Student: The target is a Fis family transcriptional regulator from Caballeronia: MPVSKNRKKRASSSCATHRHKKQLYLPMSRTDVDEISLQFRLDFECIRQGRGDRRAALNMTSIALLVEFLTEAGYGGLSIELLRSVQERLSELLDHGVTTNEWKCSGTLVDELNEVVNEYDRQLRETRLQAIVAATQRLEKLIASTPDKLTSLRRICARL

The starting binder is a nanobody: QVQLVESGGGSVQAGGSLRLSCVASGDISSIRAVGWFRQAPGKEREGVAALHIRFGITYYADSVKGRFTVSLDNAKNTVYLQMNSLKPEDTALYYCAAVEKTSGLFYIAWDYDYWGQGTQVTVSA

Predicted starting complex, target first:
Amino acid sequence: MPVSKNRKKRASSSCATHRHKKQLYLPMSRTDVDEISLQFRLDFECIRQGRGDRRAALNMTSIALLVEFLTEAGYGGLSIELLRSVQERLSELLDHGVTTNEWKCSGTLVDELNEVVNEYDRQLRETRLQAIVAATQRLEKLIASTPDKLTSLRRICARL
Amino acid sequence: QVQLVESGGGSVQAGGSLRLSCVASGDISSIRAVGWFRQAPGKEREGVAALHIRFGITYYADSVKGRFTVSLDNAKNTVYLQMNSLKPEDTALYYCAAVEKTSGLFYIAWDYDYWGQGTQVTVSA
Repeated sequence: MPVSKNRKKRASSSCATHRHKKQLYLPMSRTDVDEISLQFRLDFECIRQGRGDRRAALNMTSIALLVEFLTEAGYGGLSIELLRSVQERLSELLDHGVTTNEWKCSGTLVDELNEVVNEYDRQLRETRLQAIVAATQRLEKLIASTPDKLTSLRRICARL
Repeated sequence: QVQLVESGGGSVQAGGSLRLSCVASGDISSIRAVGWFRQAPGKEREGVAALHIRFGITYYADSVKGRFTVSLDNAKNTVYLQMNSLKPEDTALYYCAAVEKTSGLFYIAWDYDYWGQGTQVTVSA
């Protein structure tokens, strides 16, 4: 009968670093993805119900850009046509919201965002954490070019 | 509620080092990420570094990469910012911030829920 005697692992300071490196090569756990997904699906539900606001619009824009970055990196299946259409409509939404404080999405944008949200959920569950982190860091760097997230996202969407 | 208290600020000559501490208390079990921000006089607040607690993943602004290190001591509920090779342009009021939940693995750009009052760092030429 094999008995595990490996309770005495390397309990040095390197143990936490080793676990983080292993996590980077694997997708996130179901529990971790479920927690993240709940938050962005709640934002999308507000949008679907016609109750979208500035925060929901900014979050959906960020997600659409992350889906694009991951797709460019080889981890997605949505067409470039769809992704460009979503980003164009989000750019129009953000421009409108800045001037009017109205953040409601058109029915067409809601349908497109539904595909984007489902794709992001799939990407989070199936893609190595390292690739998710890289896409996230790319977005963070672009947003950090200004202190105003809204201004940064509008510029990013207008150029992509 | 979560309370954040920074310490470790001070004056130092260029090329020197400081370590900032951020002690978290209260209902901290729900905190998912911690970040360091800074604001120089006459400038807008900017993100400096962040740490995702569960995954240990870090982010650094380009201006501090290679010089600053963020770390966590879970036993003390304390987040550190080790600042080496300090420059006069690092002079600012430094803030610790924490977020309970996020729609992704975000570090600097997201809405942080809790903020400390800040600790001053002054770097002389």

Numbering each chain sequentially, where do they meet?

Tutor: On a mostly helical surface, where the target offers hydrophobic M28, I36, L129 and I132, acidic D32, E35 and E140, and basic K141 and K149. The binder's CDR2 and CDR3 loops make most of the contacts. All structures and effects here come from comparing computed predictions, not from measurements.

Student: What do R54→H, S103→K and I108→V do to the binder?

Tutor: The candidate ranks about the same, so the start remains the parent sequence. Binder H54 trades a salt bridge with target D32 for a hydrogen bond. K103 meets target Q39 but nears the like-charged R55, and as the pose shifts, V108 loses a backbone hydrogen bond to target E140.

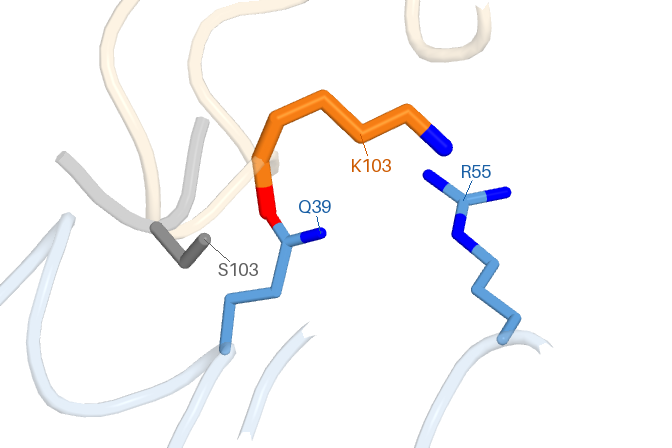
S103→K near Q39 and R55, with the old side chain gray, the new one orange and target residues blue. Throughout, dashed lines are the polar contacts of just the one model drawn; the text goes by what most predictions agree on, which may be fewer bonds.

Student: And R54→Q, F55→N and I57→W?

Tutor: They rank far worse. The substitutions remove the salt bridge to target D32 and replace side chains that cover target M28, L129 and V133. That may undermine CDR2, but the candidate cannot be placed reliably, so its contacts are unknown.

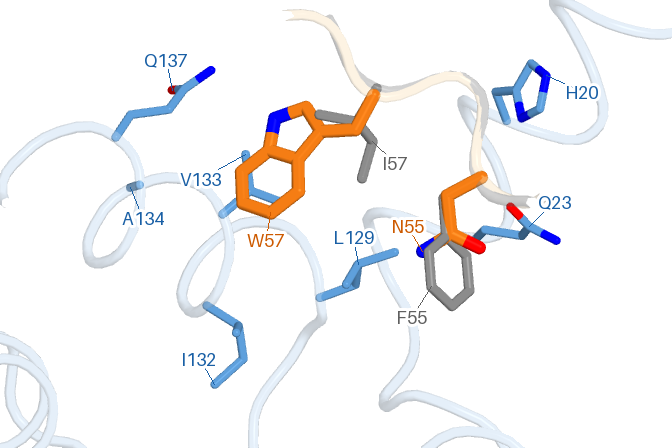
I57→W and F55→N overlaid on the earlier pose, near target H20, L129 and V133.

Student: What about T58→S with T102→L?

Tutor: The calculation favors this pair, which becomes the parent sequence. The contacts don't explain why: S58 loses a backbone hydrogen bond to target Q137, and L102, like the threonine, only grazes target I36 and Q39.

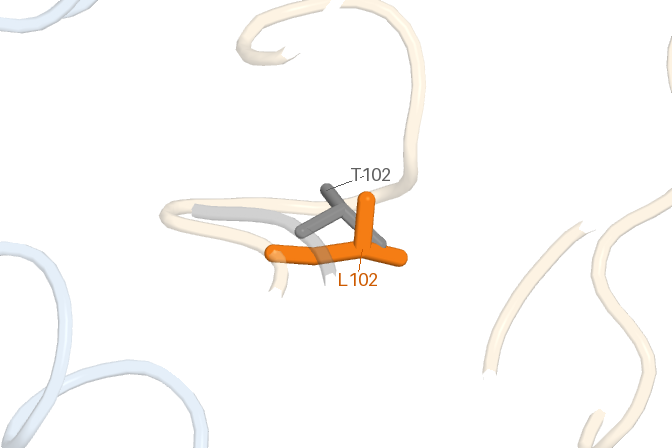
T102→L, with no target residue close enough to draw.

Student: How do I28→T, G104→L and W110→E fare?

Tutor: They rank better and are carried forward. Where glycine offers almost nothing, L104 rests against target M28, I36, I132 and T136, a largely nonpolar patch suited to leucine. E110 exchanges packing on target L58 and S62 for a salt bridge with target R54. The pose shifts, bringing L102 onto target D32 and E35, while T28 makes no lasting contact. Either CDR3 substitution could be responsible.

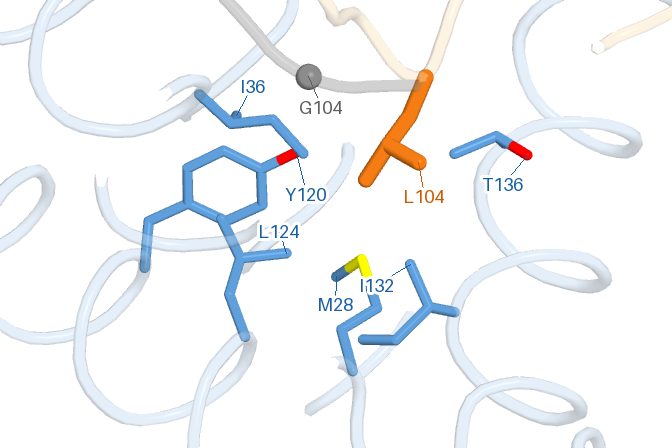
G104→L among target M28, I36, I132 and T136.

Student: Suppose we take R32→K, G56→T and L102→W?

Tutor: That is predicted to impair binding. K32 keeps the salt bridge to target E35, and T56 gains hydrogen bonds to target H20. However, W102 loses a backbone hydrogen bond to target Q39, and L104 leaves target I36, perhaps displaced by the bulky ring.

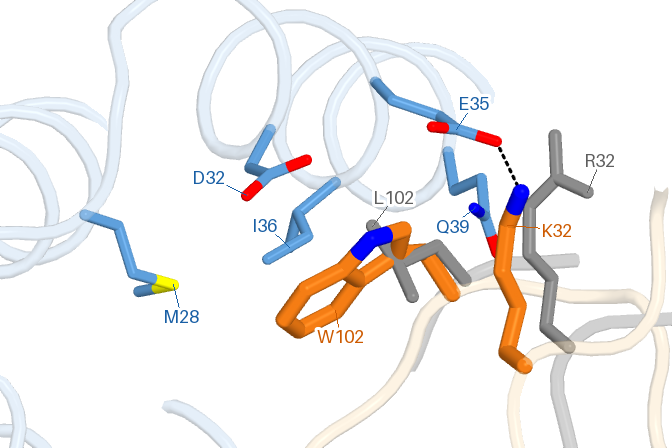
L102→W and R32→K beside target D32, E35, I36 and Q39.

Student: What happens with F55→D and I57→Q?

Tutor: The candidate ranks worse. F55 lies against target M28, D32 and L129, whereas aspartate sets a negative charge beside D32. Q57 gives up packing on target V133, and the pose moves. Repulsion and lost hydrophobic contact are both plausible causes.

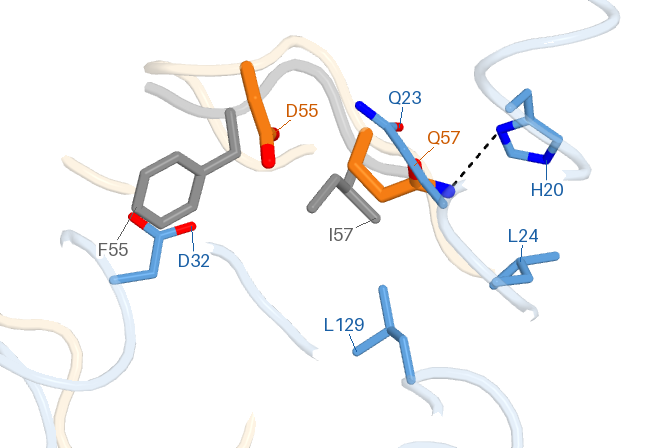
F55→D and I57→Q near target H20, D32 and L129.

Student: And Y59→I, L102→I and L104→P?

Tutor: They are strongly disfavored. I59 cannot make tyrosine's hydrogen bond to target T136, I102 retains only target I36, and P104 vacates the nonpolar patch. Proline may also constrain the loop.

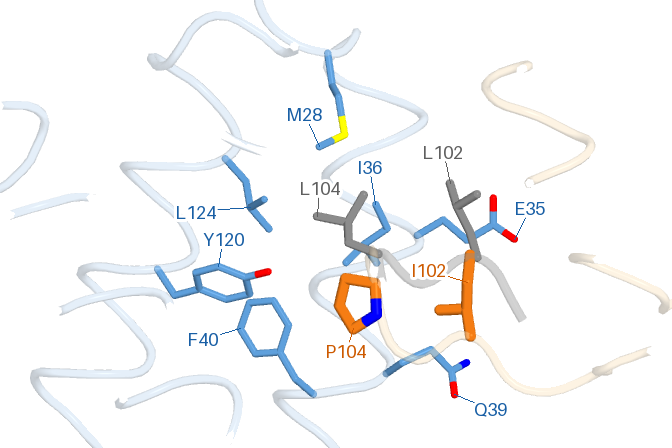
L104→P and L102→I near target M28, I36 and Y120.

Student: How about L102→T, L104→G and E110→W?

Tutor: This is computed to be unfavorable. The pose shifts, both leucines' packing disappears, and the salt bridge to target R54 goes. W110 reaches target I143, K149 and L153, apparently without making up the difference.

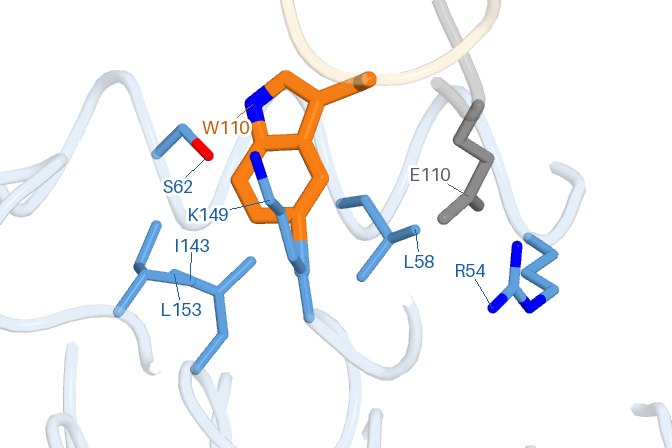
E110→W among target R54, I143, K149 and L153.

Student: What of binder R54→G with F106→Y?

Tutor: It ranks worse. Glycine loses the packing and salt bridge with target D32, while Y106 keeps the backbone hydrogen bond to target E140. The lost contact, a looser loop or the added hydroxyl could each matter.

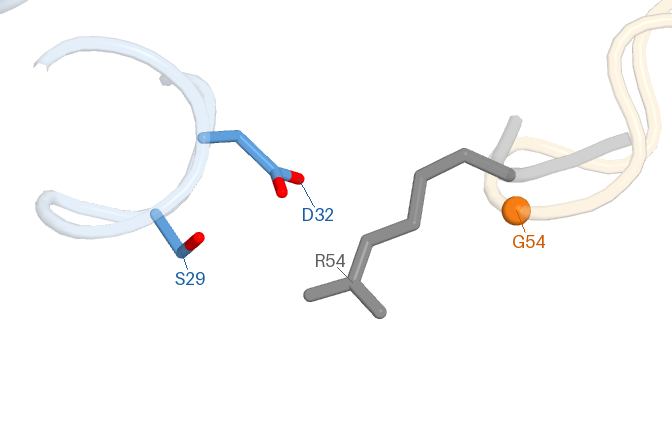
Binder R54→G beside target S29 and D32.

Student: Where do F55→Y, Y59→L and L102→G land?

Tutor: Far below the parent sequence. Y55 adds hydrogen bonds to target S29 and D32, but L59 loses the one to target T136, and G102 surrenders its hold on target D32, E35, I36 and Q39. L104 also slips off I36. The losses seem to outweigh the new bonds.

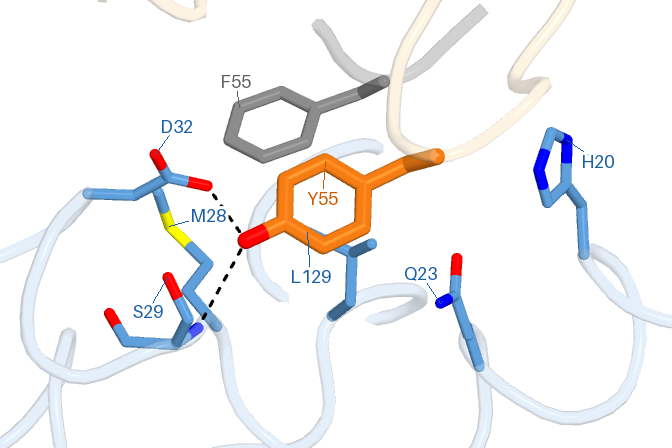
F55→Y among target M28, S29, D32 and L129.

Student: And L105→S, F106→R and E110→W?

Tutor: They are predicted to impair binding greatly. Small, polar S105 loses leucine's packing on target T136, L139 and E140, and W110 forfeits the salt bridge to target R54. R106 gains a salt bridge with target E140, but neighboring CDR3 residues lose packing too.

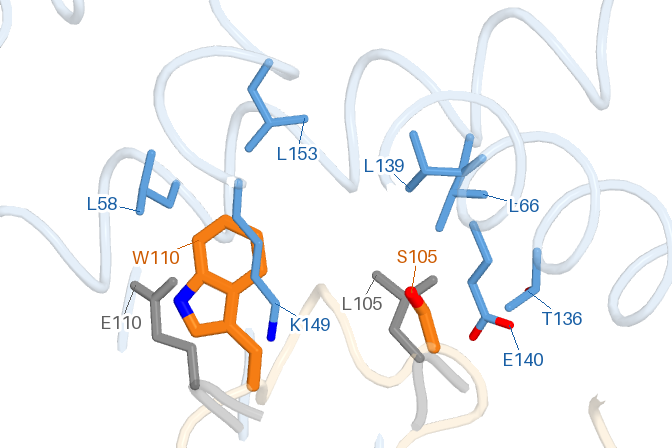
L105→S and E110→W near target T136, L139, E140 and K149.

Student: What follows from binder R54→V, S58→T and Y107→S?

Tutor: The candidate ranks better and becomes the parent sequence. T58 regains the backbone hydrogen bond to target Q137, and S107 swaps tyrosine's packing for an extra hydrogen bond to target E140. V54 hardly reaches target D32, so that salt bridge is dispensable in this combination.

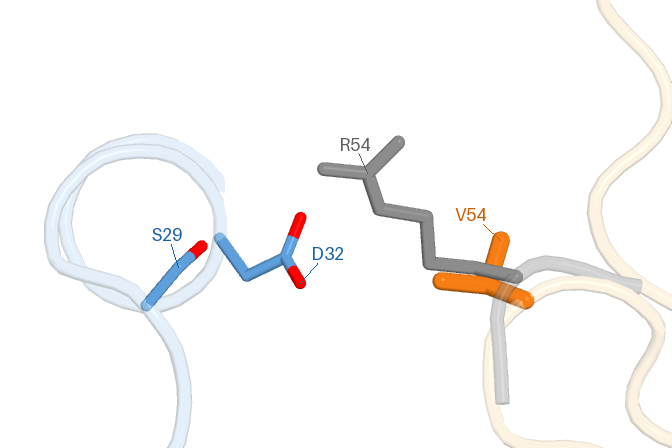
Binder R54→V beside target S29 and D32.

Student: How do binder S29→L, I57→V and E100→T compare?

Tutor: About level, so the parent sequence stays. Positions 29 and 100 have no stable target contact before or after, and V57 still meets target V133. The pose shifts, with I108 gaining target K149 while D62 loses its salt bridge to target K141.

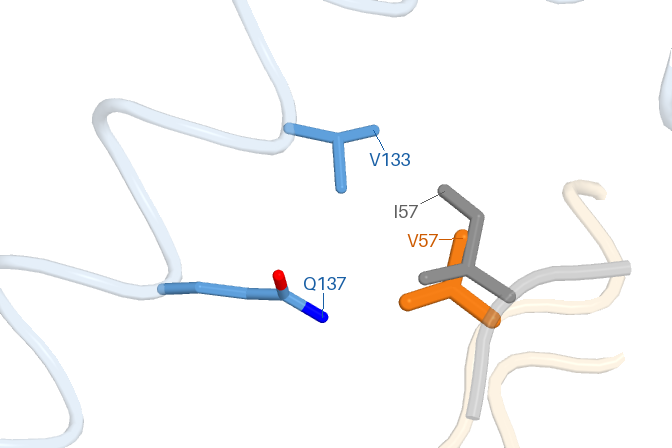
I57→V beside target V133 and Q137.

Student: And S29→L with F106→L and I108→L?

Tutor: The calculation is indifferent, and nothing is kept. L106 preserves the bond to target E140, as suits a backbone contact. L108 adds target K149 to its packing on I143, but L104 loses target I36 and T136, possibly offsetting that.

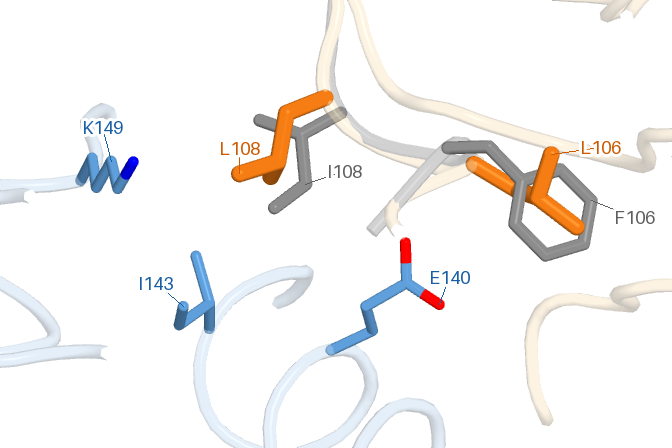
I108→L and F106→L near target E140, I143 and K149.

Student: What if S29→L and I57→V come with D111→H?

Tutor: That candidate is disfavored. H111 replaces a salt bridge to target K149 with a hydrogen bond. The other two substitutions appear together in a neutral candidate, so suspicion falls on the lost charge, though it isn't strictly isolated.

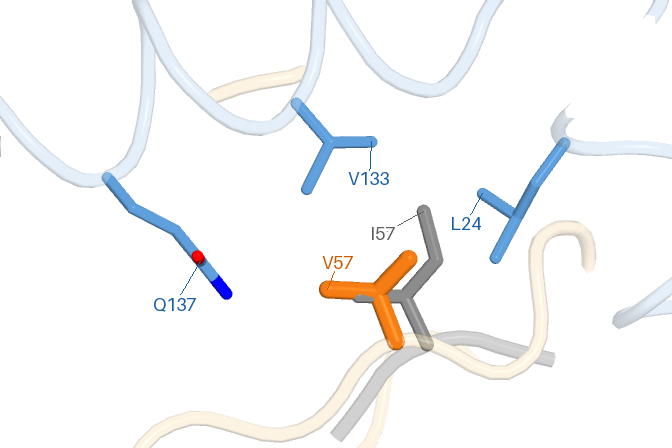
I57→V near target L24, V133 and Q137.

Student: What about R32→K, G56→A and I57→V?

Tutor: The ranking is essentially unchanged, and the parent sequence stands. K32 drifts from target E35, A56 touches target H20 in place of a backbone hydrogen bond, and V57 keeps target V133. Together these conservative changes seem tolerated.

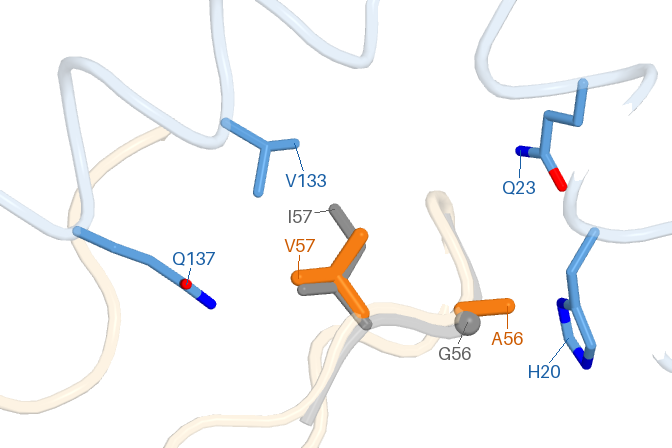
I57→V and G56→A near target H20 and V133.

Student: And I53→V, G56→E and S107→A?

Tutor: They are predicted to improve binding and are adopted. E56 leans on target H20 instead of bonding through its backbone, A107 keeps only the backbone bond to target E140, and V53 has no persistent contact. Binder E110 gains a hydrogen bond to the backbone of target K149. No single change clearly explains the gain.

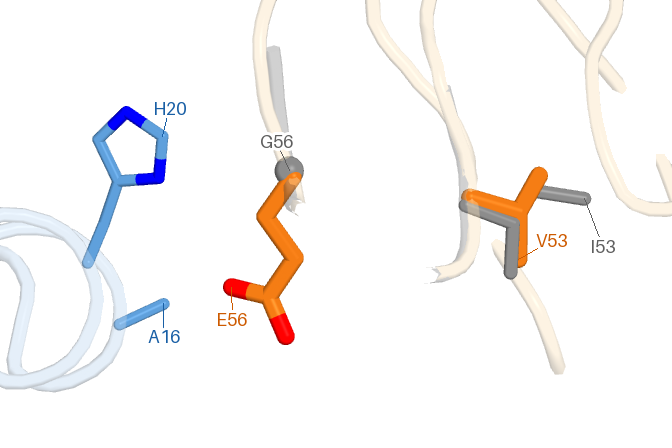
G56→E and I53→V near target A16 and H20.

Student: Which design ranks best overall?

Tutor: That candidate, which ranks far better than the start and has a confidently predicted interface: QVQLVESGGGSVQAGGSLRLSCVASGDTSSIRAVGWFRQAPGKEREGVAALHVVFEITYYADSVKGRFTVSLDNAKNTVYLQMNSLKPEDTALYYCAAVEKLSLLFAIAEDYDYWGQGTQVTVSA

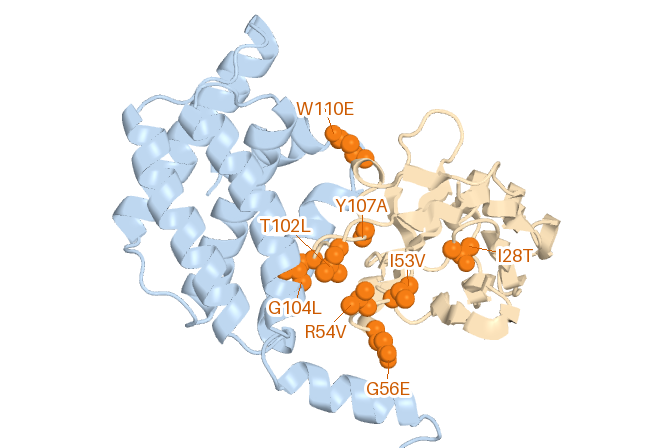
The final complex, with the target pale blue, the binder pale orange and side chains that differ from the start as orange spheres.

Student: So what does this target want from a binder?

Tutor: The predictions favor leucines in CDR3: L102 against target D32, E35 and I36, L104 in the patch around target M28 and I132, and L105 on target T136 and L139. They also favor acidic E110 and D111, facing target R54 and K149. Binder positions 106 and 107 hold target E140 through the backbone and accept some variety.

In CDR2, they favor aromatic F55 over target M28 and L129, isoleucine or valine at 57 against target V133, and tyrosine at 59. Candidates fare worse when they put small polar residues at 55 or 105, replace L102, L104 or Y59, or remove the negative charge at 110 or 111. Because the substitutions come in groups, each of these preferences is an inference.